Reshaping a nanobody against Arabidopsis LURP-one-related 7

The starting design is a 120-residue nanobody that meets its target, Protein LURP-one-related 7 from Arabidopsis thaliana, mainly through its CDR2 and CDR3 loops. Every structure and outcome here is a computational prediction, unconfirmed by experiment.

Target: MADSETPYHPDPEDLRRIPVDLFASKKLPGLSSGDLGFADSSEHLVFILRKSSSSLKSLLDSSGVPLFSISRLHNGVWELHKGDVEKRKDLVLTVKRTSKRFSKTESEVSFAGESSENLVIKGVPFQKSCTIYSQDSIVAQTSLMYKLRQIYVGRSKFRLTIFPGSIDHSLVVAMVAIFLQG

Starting nanobody: ELQLVESGGGLVQAGGSLTVSCAASGFTFDDYAMGWSRQAPGKERELVAGITSGGSTYYADTVKGRFTISRDNAKNTLYLQMNSLKPEDTAMYYCAADQYFGEWSDFDYWGQGTQVTVSG

This is the structural model for those sequences.
């Protein structure tokens, strides 16, 4: 069984019961220049998005170990593969835009394995507005930090809330990263 | 070295049209989110329009329906077609780039700007 989670993983039942917030920022303790970090509420890095010298991007764990590579094909289709950008392995999922009206975008996530259910992502990518649905349930949602600038420093940050469910947090972050670029 | 060079600004009559362009070099243009911001004297910089690497667009309410952002990845060029121009559109227009998602005030790189002046 292919498990997309890192070797270090919080208790699965905690993930199912309590929403998790991740905060995206280009300026975090321990984050290298040019990277985009996803940190917990204590500013500890959880995931790192890194641009390679090619058109590919990597999603890394907090230790810098590559989890996924992100690539864009023709027609706006995006692919997520396991592993490093240099040694890509199995296709995990694709994200395809299904609707675009003015600034609003909808995309469909299709998993490569035996998953029978696609996810839907809706939002306004440029404004970092993104909600991931599994049928009628919300899997994850972003909040725009610039609307809080009277009480928050660092206008480049947004918050990603991941609701309890069975979808691995690294896959959620990857899907958000894809959608906000597409 | 990453460079963004705007052109196409000028004086135009109210109700007229103008296209500004931004030539980009020194990076893989296709991978960047791009945007146009403007700043009038004494005012805050305002994101006018944005386009992601995947082609999704954004427009400020003040220009929606009148302005069109586009990119030509083969020519490494960003465009802003401005129609139905108004005196309040008078500003210095800046090209901007971000390697991830883009967002007004969060772009990593900026051009020097091109002046657009709309006379009434």
């Amino acid at each position: 069984m292919a498990d997309s989670e890192t070797p270090y993983h919080p208790d699965p039942e905690d993930l199912r019961r309590i929403p998790v917030d991740l905060f995206a920022s280009k300026k975090l303790p321990g984050l290298s220049s040019g990277d985009l970090g996803f940190a917990d509420s204590s500013e500890h890095l959880v995931f790192i998005l890194r641009k390679s010298s090619s058109s590919l991007k990597s999603l890394l764990d907090s230790s810098g170990v590559p989890l996924f590579s992100i690539s864009r094909l023709h027609n706006g289709v995006w692919e997520l593969h396991k592993g490093d950008v240099e040694k890509r392995k199995d296709l995990v999922l694709t994200v395809k835009r299904t609707s675009k009206r003015f600034s609003k975008t909808e995309s469909e996530v299709s998993f490569a394995g035996e998953s029978s259910e696609n996810l839907v992502i809706k939002g306004v990518p440029f404004q970092k507005s993104c909600t991931i649905y599994s049928q009628d349930s919300i899997v994850a949602q972003t909040s725009l930090m610039y609307k809080l600038r009277q009480i928050y420093v660092g206008r480049s940050k947004f918050r990603l809330t991941i609701f309890p469910g069975s979808i691995d947090h690294s896959l959620v972050v990857a899907m958000v990263a894809i959608f906000l670029q597409g | 070295e990453l460079q963004l060079v705007e052109s196409g600004g000028g004086l135009v009559q109210a109700g007229g049209s103008l296209t500004v362009s931004c030539a980009a070099s020194g990076f893989t243009f296709d991978d960047y989110a791009m945007g146009w911001s403007r700043q009038a004297p004494g005012k805050e910089r305002e994101l006018v329009a944005g386009i992601t690497s995947g082609g999704s667009t954004y427009y400020a309410d003040t220009v929606k329906g009148r302005f069109t952002i586009s990119r030509d990845n083969a020519k490494n060029t960003l465009y802003l077609q401005m129609n139905s121009l108004k005196p309040e559109d008078t500003a210095m227009y800046y090209c901007a780039a971000d390697q991830y998602f883009g967002e007004w005030s969060d772009f990593d790189y900026w051009g020097q700007g091109t002046q657009v002046t709309v006379s009434g």

Numbering is sequential along each chain. The nanobody's Phe101 nestles among the target's Leu36, Phe158, Ala177 and Leu180, while its Leu47, Thr52, Tyr58 and Phe107 gather around the target's Phe126. Acidic side chains pair with the target's Lys26, Lys51 and Lys128. Each trial makes substitutions in the incumbent, the best nanobody so far.

Problem: In CDR3, Asp98 forms a salt bridge with target Lys26, and Gln99 hydrogen-bonds to the backbone of target Gly34. Tighter or looser predicted binding after D98E+Q99P?

Solution: Looser. Glu98 pairs with target Lys128 instead, and Pro99 has no steady partner. The lost contacts or proline's rigidity could be responsible.

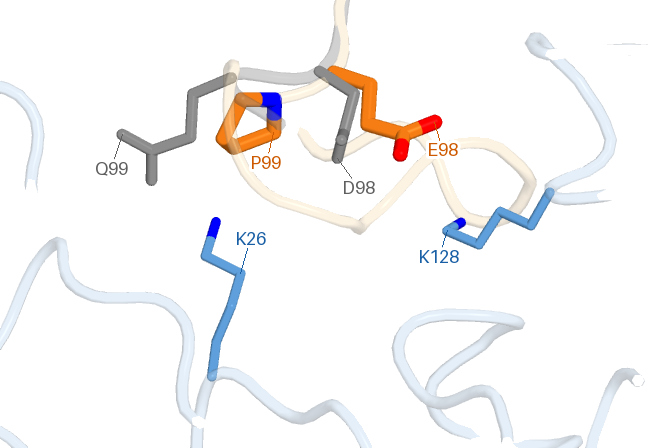
D98E+Q99P near target Lys26 and Lys128, with old side chains in gray overlaid on the new pose, new ones in orange and target residues in blue. These views use one predicted model apiece and draw its polar contacts as dashes; a bond that most other predictions lack is treated as absent in the text.

Problem: Next to Gln99, Tyr100 hydrogen-bonds to the target backbone at Gly34 and Leu49 and lies against Leu36 and Lys57. Which way does predicted affinity move with Q99E+Y100L?

Solution: Downward. Glu99 gains a salt bridge to target Lys51, but Leu100 cannot make tyrosine's hydrogen bonds, which may outweigh that gain.

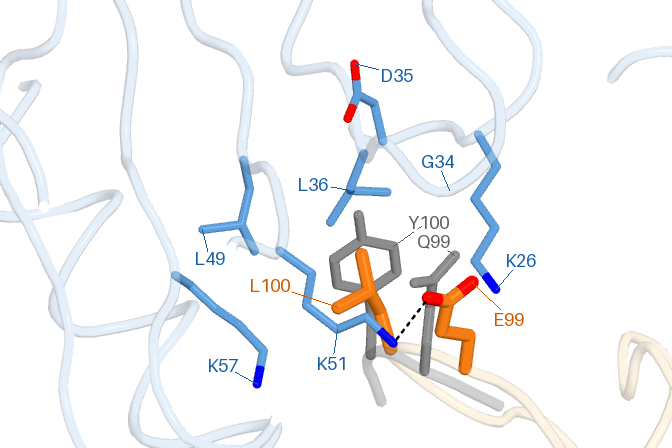
Q99E+Y100L beside target Gly34, Leu36, Leu49 and Lys51.

Problem: Ser105 in CDR3 has no steady target contact. Is S105W worth synthesizing for tighter binding?

Solution: No, it is predicted to bind far worse. Trp105 finds target Leu144, Val153 and Arg155, but the pose shifts and Thr52 loses target Gln181. The new contacts seem to come at the expense of the existing fit.

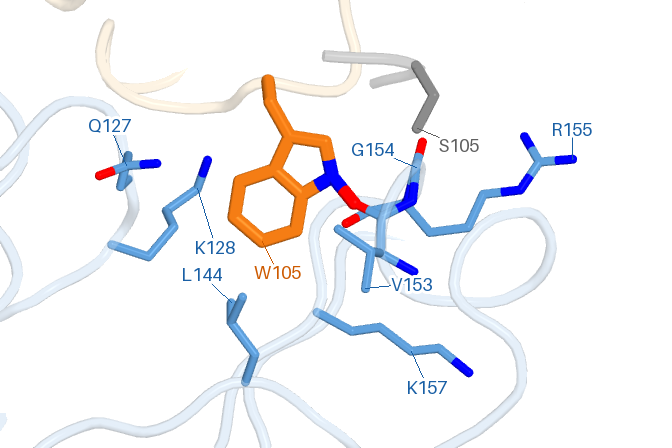
S105W near target Leu144, Val153 and Arg155, with the old binder overlaid on the new pose.

Problem: Asp98 pairs with target Lys26, while Trp104 has no steady partner. How does D98W+W104Q rate?

Solution: Slightly beneficial in the prediction, making it the incumbent. Trp98 trades the salt bridge for aromatic contact with target Phe126, and Gln99's backbone picks up target Lys26, perhaps compensating. Gln104 stays unengaged.

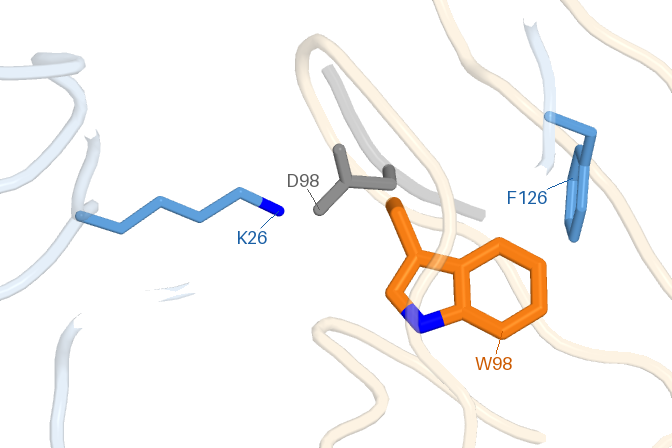
D98W with target Lys26 and Phe126.

Problem: Tyr100 still hydrogen-bonds to target Gly34 and rests against Leu36 and Leu49. Tighter or looser predicted binding after Y100F?

Solution: Far looser, with no reliable placement of the nanobody. Only a hydroxyl is removed, suggesting that its hydrogen bond helps anchor CDR3.

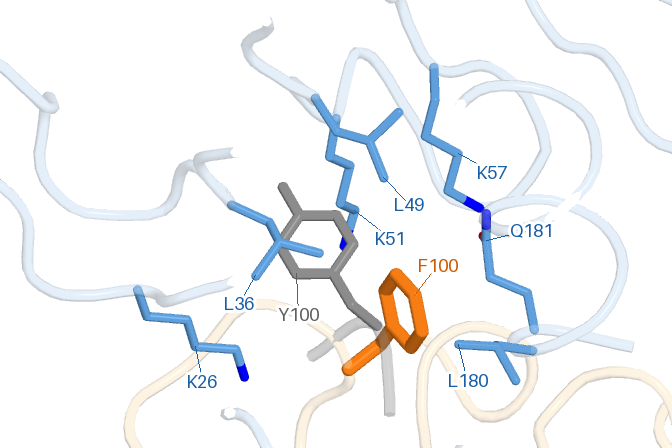
Y100F among target Leu36, Leu49, Lys51 and Lys57.

Problem: Ser53 in CDR2 hydrogen-bonds to target Arg72 and Gln181, Tyr100 holds target Gly34, and Gln104 is free. Where does predicted affinity go with S53E+Y100W+Q104Y?

Solution: Upward, and all three carry forward. Trp100 keeps the Gly34 bond and spreads along the target strand from Leu49 to Lys51. Glu53 retains its backbone bonds, and Tyr104 grazes target Gln127. A larger ring that still donates a hydrogen bond plausibly helps, though its effect is not isolated.

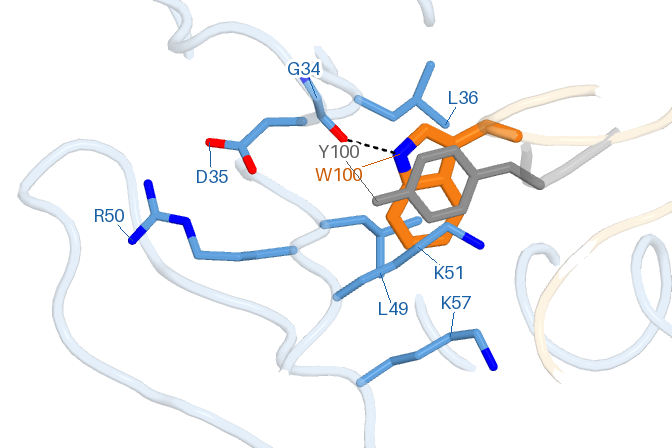
Y100W with target Gly34, Leu49, Arg50 and Lys51.

Problem: Tyr58 in CDR2 leans on target Phe126, and Tyr104 grazes target Gln127. Is Y58V+Y104Q worth making?

Solution: No, predicted binding is slightly worse. Val58 still reaches Phe126, and Gln104 hydrogen-bonds to target Arg155. Valine may be a poorer partner for that phenyl ring than tyrosine.

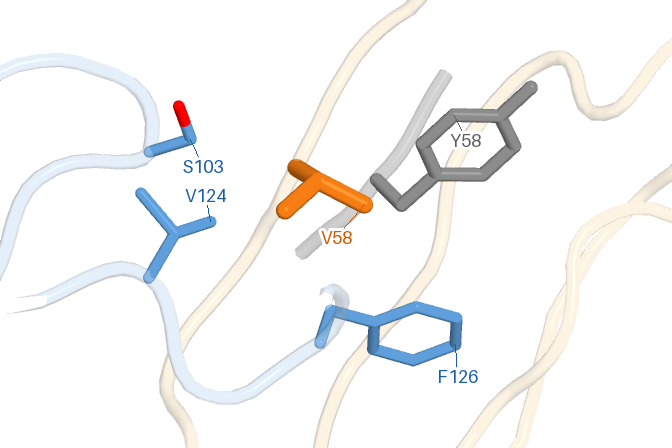
Y58V near target Ser103, Val124 and Phe126.

Problem: In CDR3, Glu103 forms a salt bridge with target Lys128, beside the lightly engaged Tyr104. How does E103T+Y104W rate?

Solution: Neutral in the prediction, so the incumbent stays. Thr103 hydrogen-bonds to target Phe126 and Lys128, and Trp104 reaches target Leu36 and Phe158. These gains may merely offset the lost charge pair.

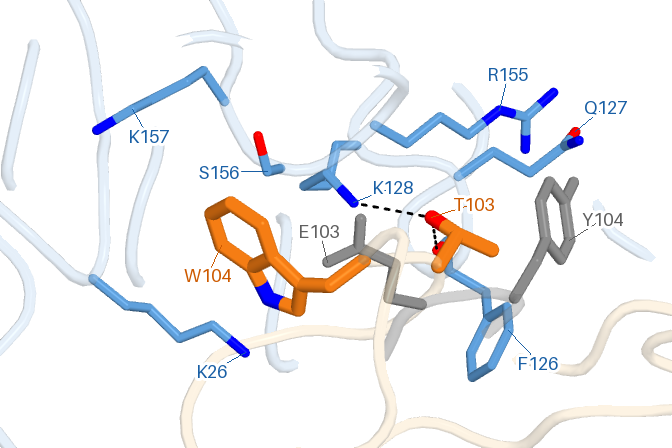
E103T+Y104W around target Lys26, Phe126, Gln127 and Lys128.

Problem: Trp98 touches target Phe126, Glu103 pairs with Lys128, and Tyr104 skims Gln127. The nanobody's Phe27, in CDR1, and Ser105 lack steady contacts. Tighter or looser predicted binding after F27R+W98D+E103Y+Y104D+S105W?

Solution: Slightly tighter, giving a new incumbent. Asp98 regains target Lys26, Tyr103 meets target Gln127, and Trp105 rests on target Tyr146 and Ser156. Arg27 and Asp104 find no steady partners. Glu53 now bridges to target Lys57 and Arg72, which may contribute. Trp105, costly earlier, appears tolerable in this company.

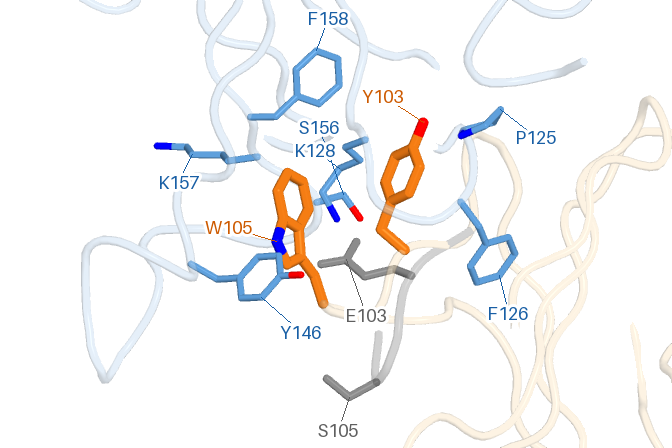
E103Y+S105W near target Lys128, Tyr146 and Ser156.

Problem: Asp31 in CDR1 pairs with target Lys51, Gly55 in CDR2 brushes target Lys100, and Trp105 contacts target Tyr146 and Ser156. Which way does predicted affinity move with D31Y+G55S+W105T?

Solution: It stays about level, and the incumbent remains. Tyr31 lies against target Lys51 and Ser54, Ser55's backbone bonds to Lys100, and Thr105 hardly engages. Glu53 takes over the Lys51 salt bridge, possibly cushioning the change.

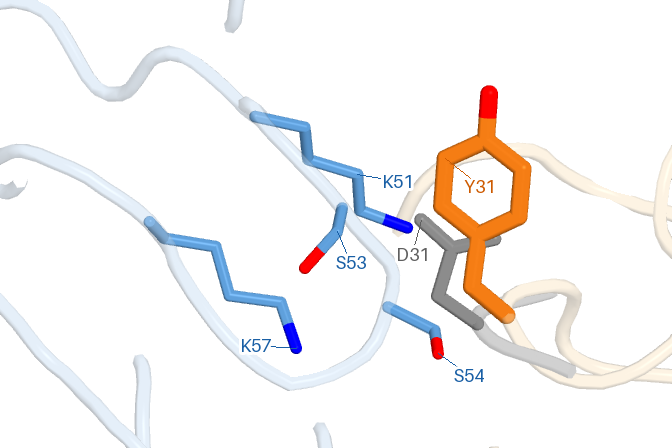
D31Y beside target Lys51, Ser54 and Lys57.

Problem: Arg27 has no steady partner, and Tyr103 sits against target Gln127. Is R27F+Y103E worth synthesizing?

Solution: No, it is predicted to bind far worse, and no dependable pose emerges. Both substitutions restore starting residues, and the known contacts do not explain the drop.

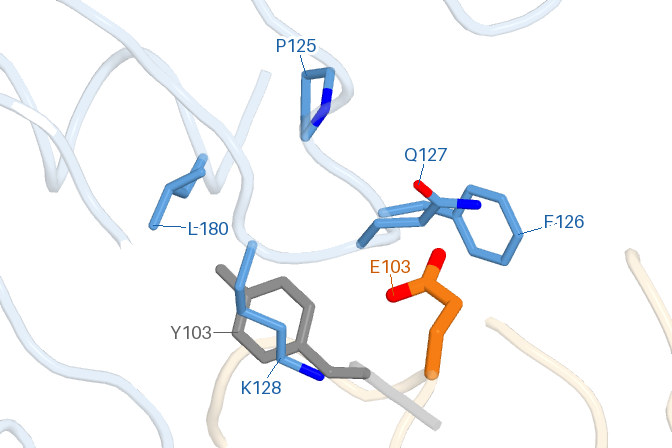
Y103E near target Phe126, Gln127 and Lys128.

Problem: The nanobody's Gly35, in CDR1, and Asp104 make no lasting contacts, while Trp105 touches target Tyr146 and Ser156. How does G35A+D104W+W105S rate?

Solution: Neutral, by prediction, and it is not kept. Ala35 grazes target Phe126, Trp104 skims target Gln127 and Arg155, and Ser105 is unengaged. Trp105's contacts therefore look replaceable.

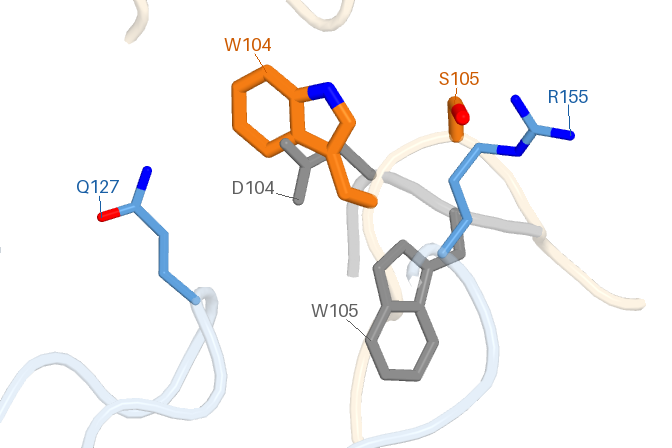
D104W+W105S near target Gln127 and Arg155, with the old binder overlaid on the new pose.

Problem: Tyr103 rests on target Gln127, and Asp104 remains free. Tighter or looser predicted binding after Y103E+D104Y?

Solution: Tighter, and this becomes the incumbent. Glu103 recovers the salt bridge to target Lys128 and touches Ser156, while Tyr104 has no steady contact. Y103E fares very differently here than with R27F, so it may depend on keeping Arg27 or on removing the neighboring negative charge of Asp104.

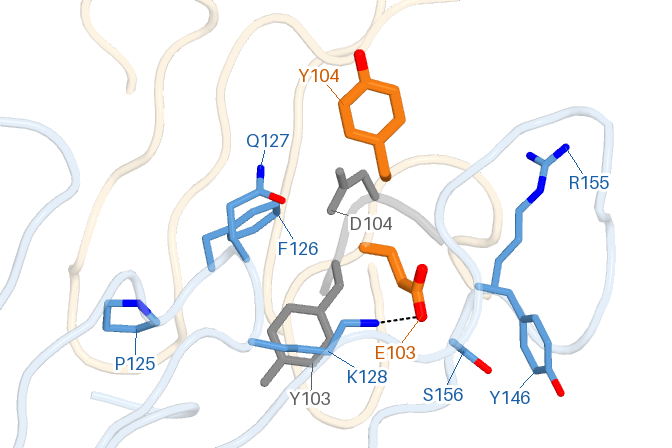
Y103E+D104Y with target Gln127, Lys128 and Ser156.

Problem: Glu103 holds target Lys128, while the nanobody's Gly35 and Tyr104 are unengaged. Where does predicted affinity go with G35A+E103Y+Y104D?

Solution: Downward. Tyr103 contacts target Gln127 and Leu144, Ala35 just reaches target Phe126, and Asp104 finds no partner. Losing the salt bridge is a plausible cost.

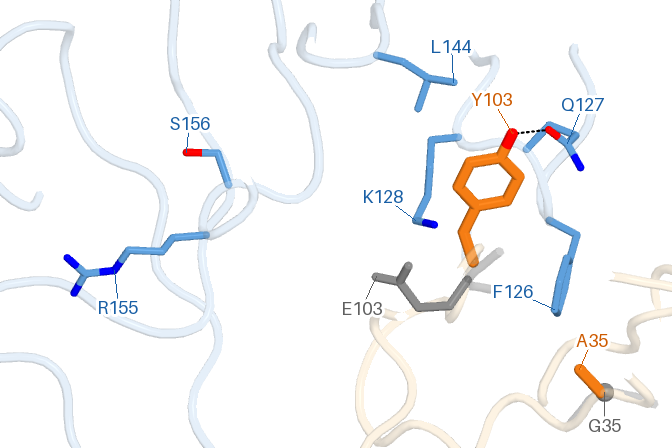
G35A+E103Y near target Phe126, Gln127, Lys128 and Leu144.

Problem: From the same incumbent, with Glu103 paired to target Lys128, is G35A+E103Y+Y104S worth making?

Solution: No, it is expected to bind worse. Ala35 meets target Phe126, Tyr103 again lies against target Gln127 and Leu144, and Ser104 is free. An uncharged residue at 104 brings no rescue, which points toward the shared changes: losing Glu103 and Tyr104, or adding Ala35.

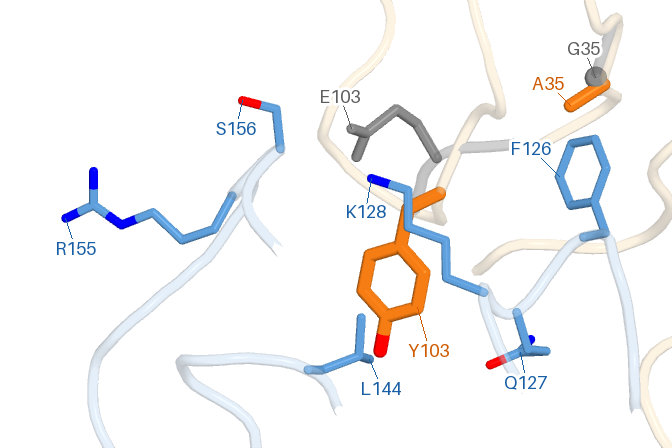
G35A+E103Y beside target Phe126, Gln127, Lys128 and Leu144.

The best design is the incumbent produced by Y103E+D104Y. It differs from the start by F27R+S53E+Y100W+W104Y+S105W and is predicted to bind far better, with a confidently modelled interface.

Final nanobody: ELQLVESGGGLVQAGGSLTVSCAASGRTFDDYAMGWSRQAPGKERELVAGITEGGSTYYADTVKGRFTISRDNAKNTLYLQMNSLKPEDTAMYYCAADQWFGEYWDFDYWGQGTQVTVSG

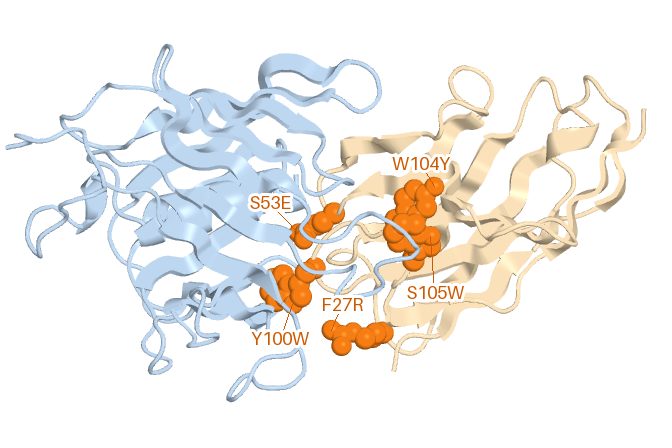
The whole final complex, with the target in pale blue, the nanobody in pale orange and side chains that differ from the start as orange spheres.

The predictions favor an aromatic hydrogen-bond donor at nanobody position 100, tryptophan or tyrosine, reaching the backbone of target Gly34. Beside it, Phe101, never varied, covers a hydrophobic patch. Leu47, Tyr58 and Phe107 surround target Phe126, while the CDR2 backbone bonds to target Gln181.

Around that core, they favor acids facing the target's basic residues: Asp31 for Lys51, Glu53 for Lys57 and Arg72, Asp98 and Asp108 for Lys26, and Glu103 for Lys128. Arg27 and Tyr104 belong to the best design, though no direct contact accounts for them.

They discourage removing the donor at 100 and, more tentatively, putting proline at 99 or shrinking Tyr58. Bulk at 105 depends on its surroundings, and extra contacts there look like a poor bargain when they shift the rest of the interface.